Researcher: The target is the bacterial CRISPR type III-B/RAMP module-associated protein Cmr5: MMPNIKTLQVIEQQWLDRVVELAEQTMRSSKVYGKQCKDNHWSLKKECPECRAKTSDILQRAQLSNLQNLANSSDSVKALELFIRYQMGRKEGKGWRYTGNSDSSFGSKVIEDFNQLGKWSEQIARDSGESNPKSVHLWLIRLYCGFLSRWFVALKGGEEEVEAVEEE

The starting minibinder is: DDDFDDFSLEELIDLFRSAAETHFLFAGSKKFIIEFVEELAVQFLRASGGDEDVVRTIKSIIKEFFKVNGIDSDLAEEVWEEVIESIQ

Predicted structure:
């Protein structure tokens, strides 16, 4: 389900930065791109700077890829929200439940962002003359999920790249 | 004016490139990249009225995006043939 060309122009010219920033705010505040030790100290390091215990990733990149793939293949915002709530309920869903610096979990914040994109989609549809605001909403969600993945990689940083490149 | 005729041919090309780049880099799979490119290209080529410069330029953009995403040139040509068939 693809918006018309005028809608795409409005998004690109007037809204793209906002969608990028929304994804950035959620990724920065949730800190799911980082690691934590058994005592829940957050860092980007494989060994905790405070207690020297090994750290593990809070969220796996594959979990964002799964959301992105579902967003690209689904015509249902409710199904996407349910996917996130389901992940939060699973044993393996600790990254989705992680709060970082936020009042709410990463998963809850993503769902809130989907709702914000819905409000923007209604205004965009009015501005561009799009007859189906849901096509706009899905388009924004797909962009947003892609930006989440990009921010995850960017904020996780070059620590893993530098380590891989610096081998003898 | 509120229809597709509001866009210059240069604006259509720039918008296609921008939308494709924004969406393709993290689409998650080659299948979705191909399906997305087909839909986007058909829409933009129809809006151009099949203008020769737009057709040539969008084809070039698609070939580059497929190359960057590891989609071989034979498949890229098949996708392009489907796009052209869809607008005729």
């Amino acid at each position: 389900m693809m918006p018309n060309i005028k809608t795409l122009q409005v998004i690109e010219q007037q809204w793209l930065d906002r969608v990028v920033e929304l994804a950035e705010q959620t990724m920065r505040s949730s800190k799911v791109y980082g690691k934590q030790c058994k005592d829940n100290h957050w860092s980007l390091k494989k060994e905790c700077p405070e207690c020297r215990a090994k750290t593990s990733d809070i969220l796996q990149r594959a979990q964002l890829s799964n959301l992105q793939n579902l967003a690209n293949s689904s015509d249902s915002v409710k199904a996407l929200e349910l996917f996130i709530r389901y992940q939060m309920g699973r044993k393996e869903g600790k990254g989705w439940r992680y709060t970082g610096n936020s009042d709410s979990s990463f998963g809850s914040k993503v769902i809130e962002d989907f709702n914000q994109l819905g409000k923007w989609s209604e205004q965009i549809a009015r501005d561009s003359g799009e007859s189906n605001p849901k096509s706009v909403h899905l388009w924004l969600i797909r962009l947003y999920c892609g930006f989440l993945s990009r921010w995850f990689v960017a904020l996780k940083g070059g620590e893993e790249e530098v380590e891989a490149v610096e081998e003898e | 004016d509120d229809d597709f005729d509001d866009f210059s041919l240069e604006e259509l090309i720039d918008l296609f490139r921008s939308a494709a780049e924004t969406h393709f880099l993290f689409a998650g799979s080659k299948k979705f990249i191909i399906e997305f490119v087909e839909e986007l290209a058909v829409q933009f080529l129809r809006a151009s009225g099949g203008d020769e410069d737009v057709v040539r330029t969008i084809k070039s953009i698609i070939k580059e995006f497929f190359k960057v995403n590891g989609i071989d040139s034979d498949l890229a040509e098949e996708v392009w043939e489907e796009v052209i068939e869809s607008i005729q």

Modeller: Every structure and outcome here comes from computation rather than measurement.

Researcher: What does the first round's swap, F7Y in a binder loop, do?

Modeller: It is predicted to destabilize the complex. F7 lies against the target's I5, K6 and Q9. Tyrosine adds only a hydroxyl, but the variant cannot be placed reliably, so the cause is unclear.

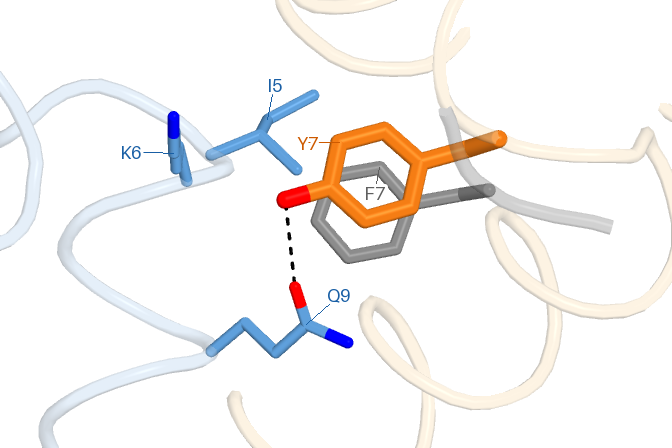
F7Y beside target I5, K6 and Q9, with the old side chain gray, the new one orange and target residues blue. Each close-up shows one of several predicted models, with close polar atoms joined by dashes; the text follows the consensus of the predictions, so the two can differ.

Researcher: And A19V/F32Y, in helices 1 and 2?

Modeller: The modelled interface improves greatly, and this becomes the parent. A19 only grazes target E12, whereas the larger valine rests against it, and binder T22 gains contact with target L16. Y32 sits on target N72 as phenylalanine did. Fuller packing may explain the gain, but neither swap is isolated.

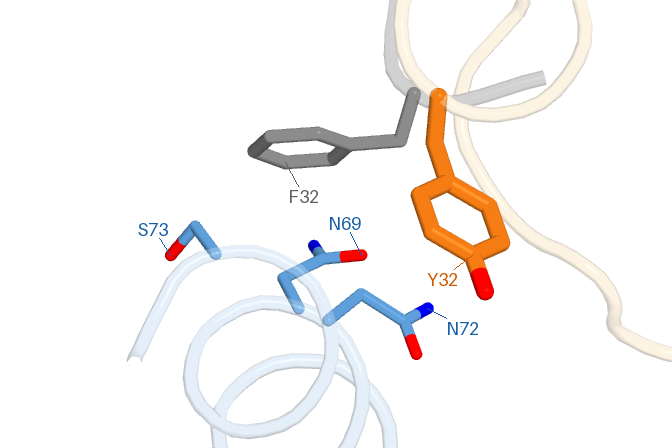
F32Y with target N69, N72 and S73.

Researcher: What about L12I/H23D, both in helix 1?

Modeller: That is expected to be a much weaker binder. In the parent, L12 covers target I5, and H23 lies on target W139 and L143. The variant has no dependable pose. A charged aspartate plausibly suits that hydrophobic patch poorly, though the isoleucine could also contribute.

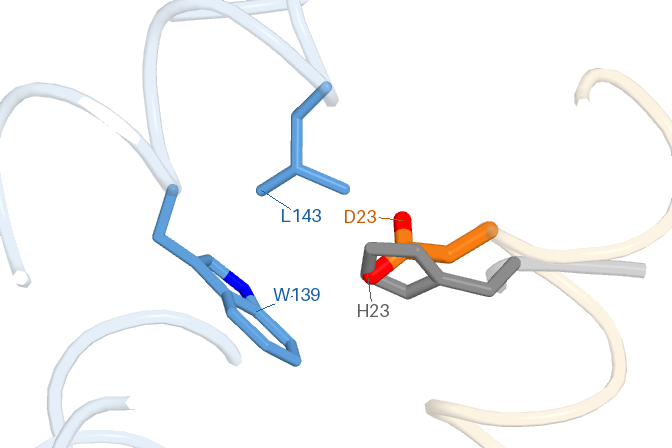
H23D with target W139 and L143.

Researcher: How does S18R/G28D/E85R fare?

Modeller: It is computed to be unfavorable. R18 loses serine's hydrogen bond to target E12, and position 85, in helix 4, stays off the interface. Loop residue G28 only skims target Q68 and N69, while D28 forms a salt bridge with target R150. Binder V19 also reaches target W139, and binder E39 bonds to the backbone of target M2. These contacts don't explain the decline.

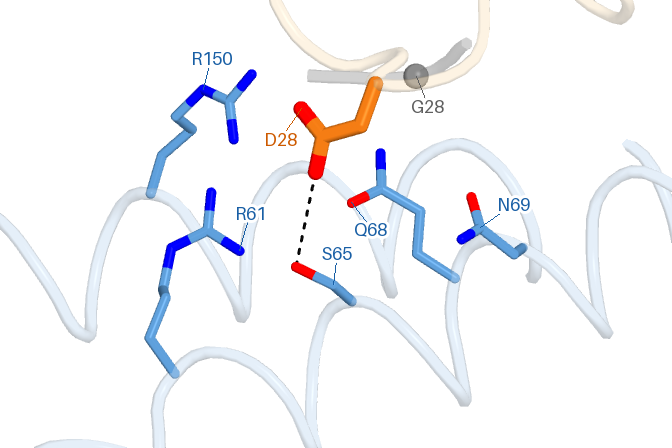
G28D with target R61, S65, Q68, N69 and R150.

Researcher: And S18R/A27N/F36T?

Modeller: This is predicted to stabilize the complex, so it becomes the parent. R18 again gives up the bond to target E12, and loop residue N27 only brushes target Q68 and R150. In helix 2, T36 keeps phenylalanine's contact with target W139 but leaves M2, while binder V19 gains W139. The smaller threonine may let the helices settle differently, but no swap can claim the credit alone.

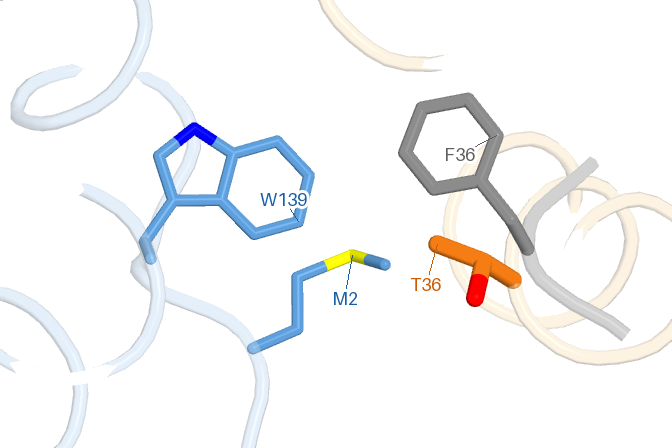
F36T with target M2 and W139.

Researcher: What happens with H23Q/Y32Q/E39W?

Modeller: The modelled interface deteriorates sharply. H23 nestles against target W139, R142 and L143, a patch glutamine hardly reaches. Q32 still meets target N72, and W39 still meets M2. Binder D6 gains a salt bridge to target K6, but binder T22, L40 and Q43 all lose contacts. Removing the rings at 23 and 32 may loosen the fit.

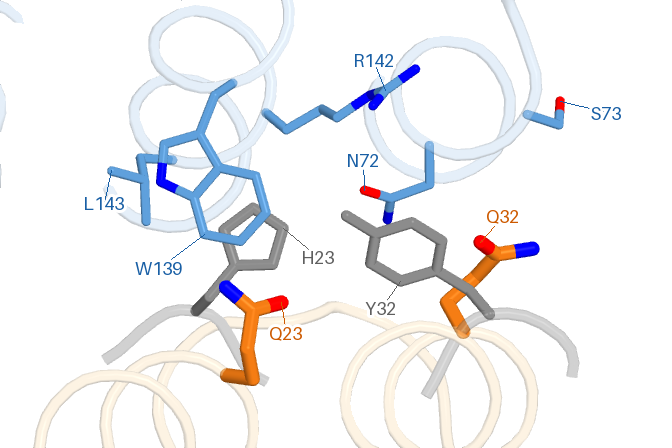
H23Q/Y32Q with target N72, S73, W139, R142 and L143.

Researcher: Does V42T, in helix 2, matter?

Modeller: The predicted stability is essentially unchanged, and the parent stays. Neither valine nor the similarly shaped threonine makes lasting contact with the target.

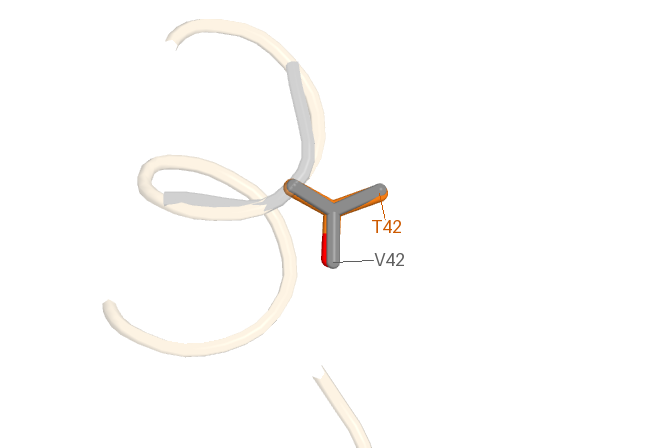
V42T, with no target residue close enough to draw.

Researcher: What of L40F, in the same helix?

Modeller: It is expected to hurt. Leucine rests on target M2, and phenylalanine reaches L8 as well, but binder T36 loses target W139. The bulkier ring may nudge the helix out of place.

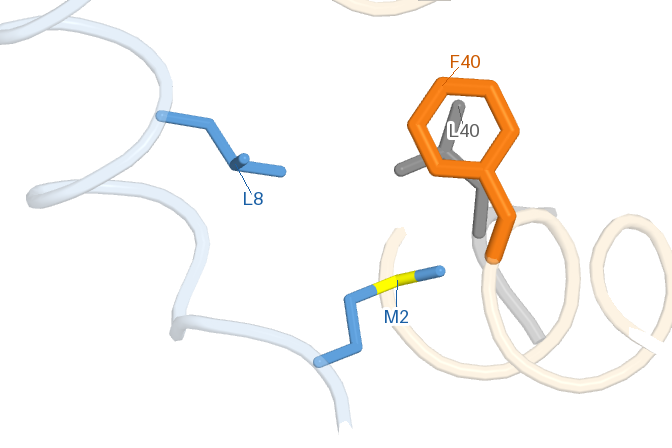
L40F with target M2 and L8.

Researcher: And F4Q/E39V?

Modeller: The modelled interface is about as good as the parent's, which is kept. Loop residue F4 touches target K6 and glutamine does not, while V39 retains glutamate's contact with target M2. Binder Q43 loses its bond to the backbone of target I5. The ring at 4 appears dispensable.

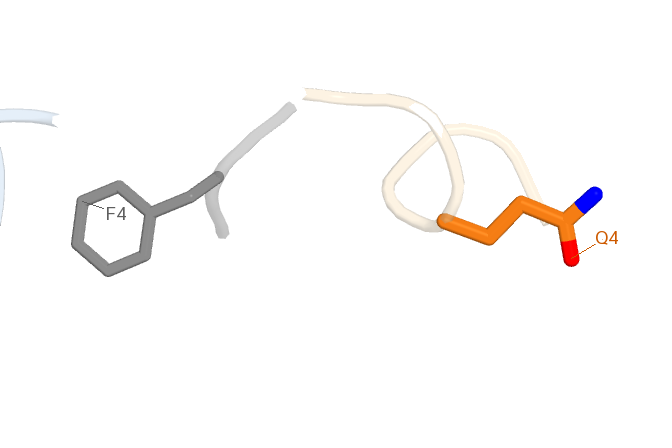
F4Q, with the old binder laid onto the new pose and no target residue close enough to draw.

Researcher: How about Y32S/E39F?

Modeller: It is predicted to destabilize the complex severely. Serine scarcely reaches target N72, which tyrosine covers, while F39 stays on target M2. Binder L15 loses target E12, and binder Q43 loses N4 and its backbone bond to I5. Losing the ring at 32 is a plausible cause, though a bulky residue at 39 could also disturb the fit.

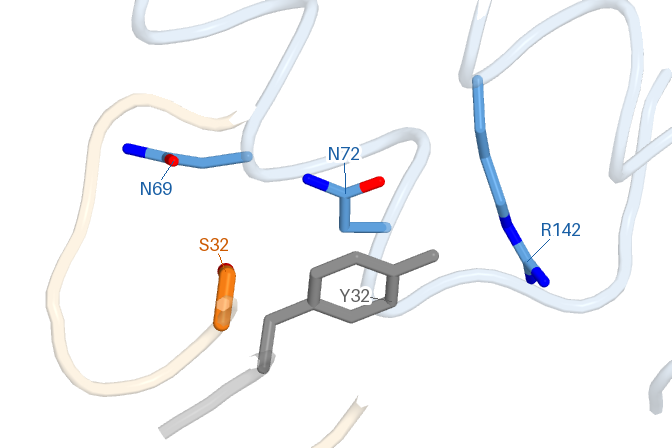
Y32S with target N69, N72 and R142.

Researcher: What does F7Y/L15M give?

Modeller: An expected weaker binder. Y7 gains a hydrogen bond to target Q9 but lets go of K6. In helix 1, M15 keeps target Q9 and trades E12 for I5. F7Y is also unfavorable alone, so the hydroxyl may not repay the packing it disturbs.

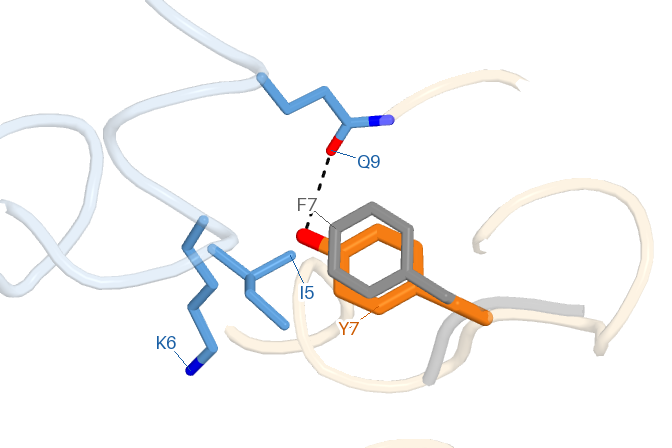
F7Y with target I5, K6 and Q9.

Researcher: And L25H/Y32R?

Modeller: That pair is computed to be strongly unfavorable. L25, in helix 1, leans on target R150, which histidine only grazes. R32 stays on target N72 and bonds to its backbone, but brings a positive charge near target R142. Binder T36 also loses target W139. Repulsion may contribute, although the swaps are not separated.

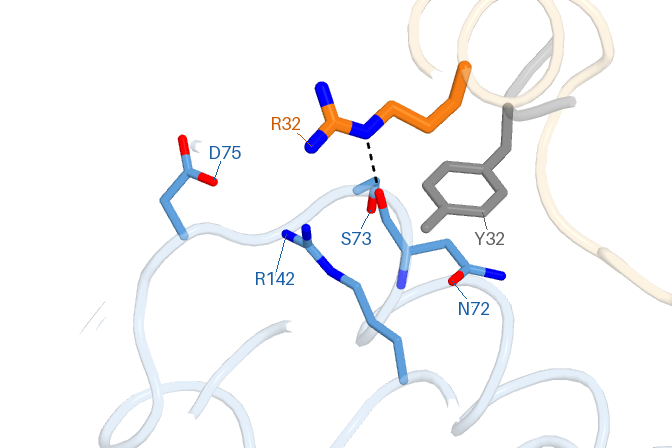
Y32R with target N72, S73, D75 and R142.

Researcher: What about F4H/Q43R?

Modeller: It is predicted to neither help nor hurt, so the parent stays. H4 drops the contact with target K6. In helix 2, Q43 hydrogen-bonds to the target backbone at P3 and I5, whereas arginine bonds at M2 and P3 and still lies against I5. A long hydrogen-bond donor seems to serve either way.

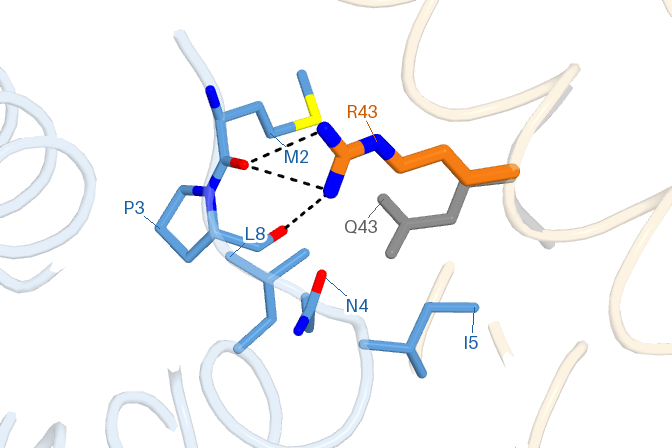
Q43R with target M2, P3, N4, I5 and L8.

Researcher: And G28D by itself?

Modeller: The modelled interface improves, making this the parent. Glycine has no stable contact here, while aspartate forms a salt bridge with target R150, and its backbone hydrogen-bonds to target Q68. Charge pairing probably helps. The earlier decline with G28D may therefore reflect its companion swaps or the different parent.

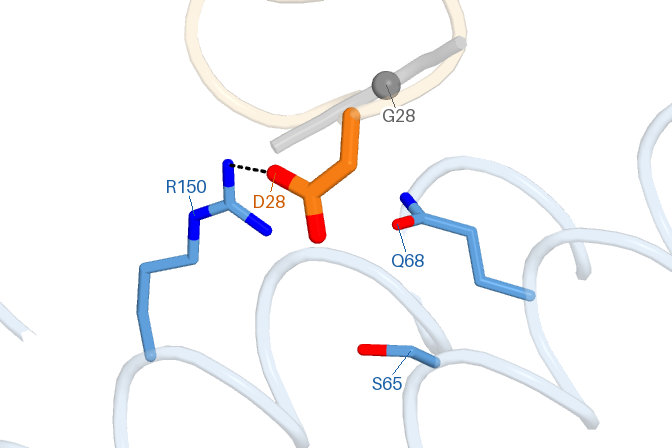
G28D with target S65, Q68 and R150.

Researcher: Does reversing a charge with E39K change anything?

Modeller: It is computed to be neutral and is not kept. Both residues lie against target M2, presumably through their aliphatic stems, which would make the charge unimportant.

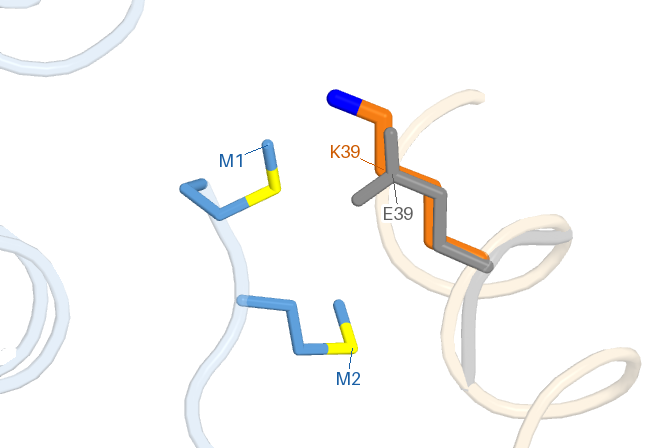
E39K with target M1 and M2.

Researcher: And L25E/E35K?

Modeller: The expected binding strength stays about level, and the parent stands. Position 25 hydrogen-bonds to target R150 through its backbone, which glutamate preserves. Position 35, in helix 2, has no persistent target contact with either charge.

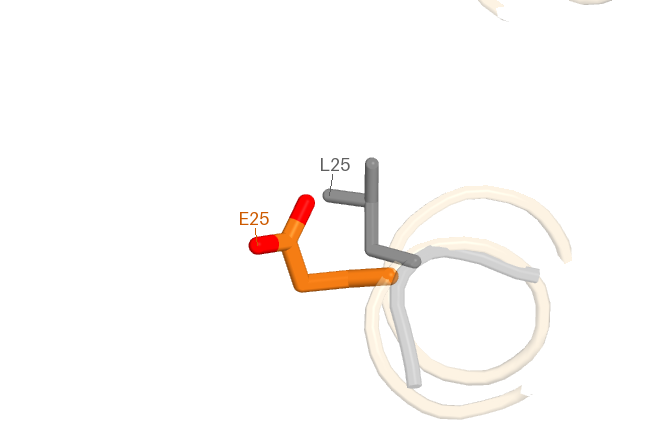
L25E, with no target residue close enough to draw.

Researcher: Which design comes out best overall?

Modeller: The one carrying S18R/A19V/A27N/F32Y/F36T/G28D. It has a confidently modelled interface and is expected to be a much stronger binder than the start: DDDFDDFSLEELIDLFRRVAETHFLFNDSKKYIIETVEELAVQFLRASGGDEDVVRTIKSIIKEFFKVNGIDSDLAEEVWEEVIESIQ

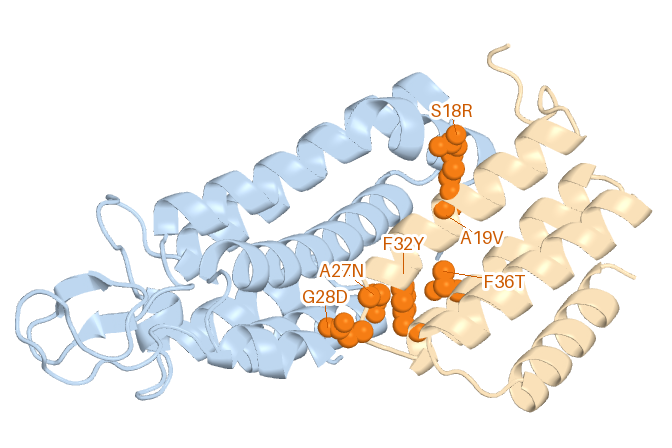
The whole final complex, with the target pale blue, the binder pale orange and side chains that differ from the start as orange spheres.

Researcher: So what does this target want from a binder?

Modeller: The predictions favor hydrophobic cover for the target's N-terminal region, with binder F7, L12 and F44 on I5, L15 on Q9 and E12, and L40 on M2. A long donor at binder position 43, glutamine or arginine, holds the nearby target backbone.

Around target W139, they favor compact V19 and T36 alongside the H23 ring. Further along, binder F26 lies on target F147 and R150, aromatic Y32 covers N72 and R142, N27 hydrogen-bonds to N72, and acidic D28 pairs with R150. Of the retained swaps, only G28D shows its predicted benefit in isolation.

Binder positions 4, 35 and 42 look tolerant, and 39 accepts valine or lysine. The predictions argue against tyrosine at 7 and phenylalanine at 40. With less certainty, because those swaps come in combinations, they also disfavor aspartate or glutamine at 23, large aromatics at 39, and serine, glutamine or arginine in place of the ring at 32.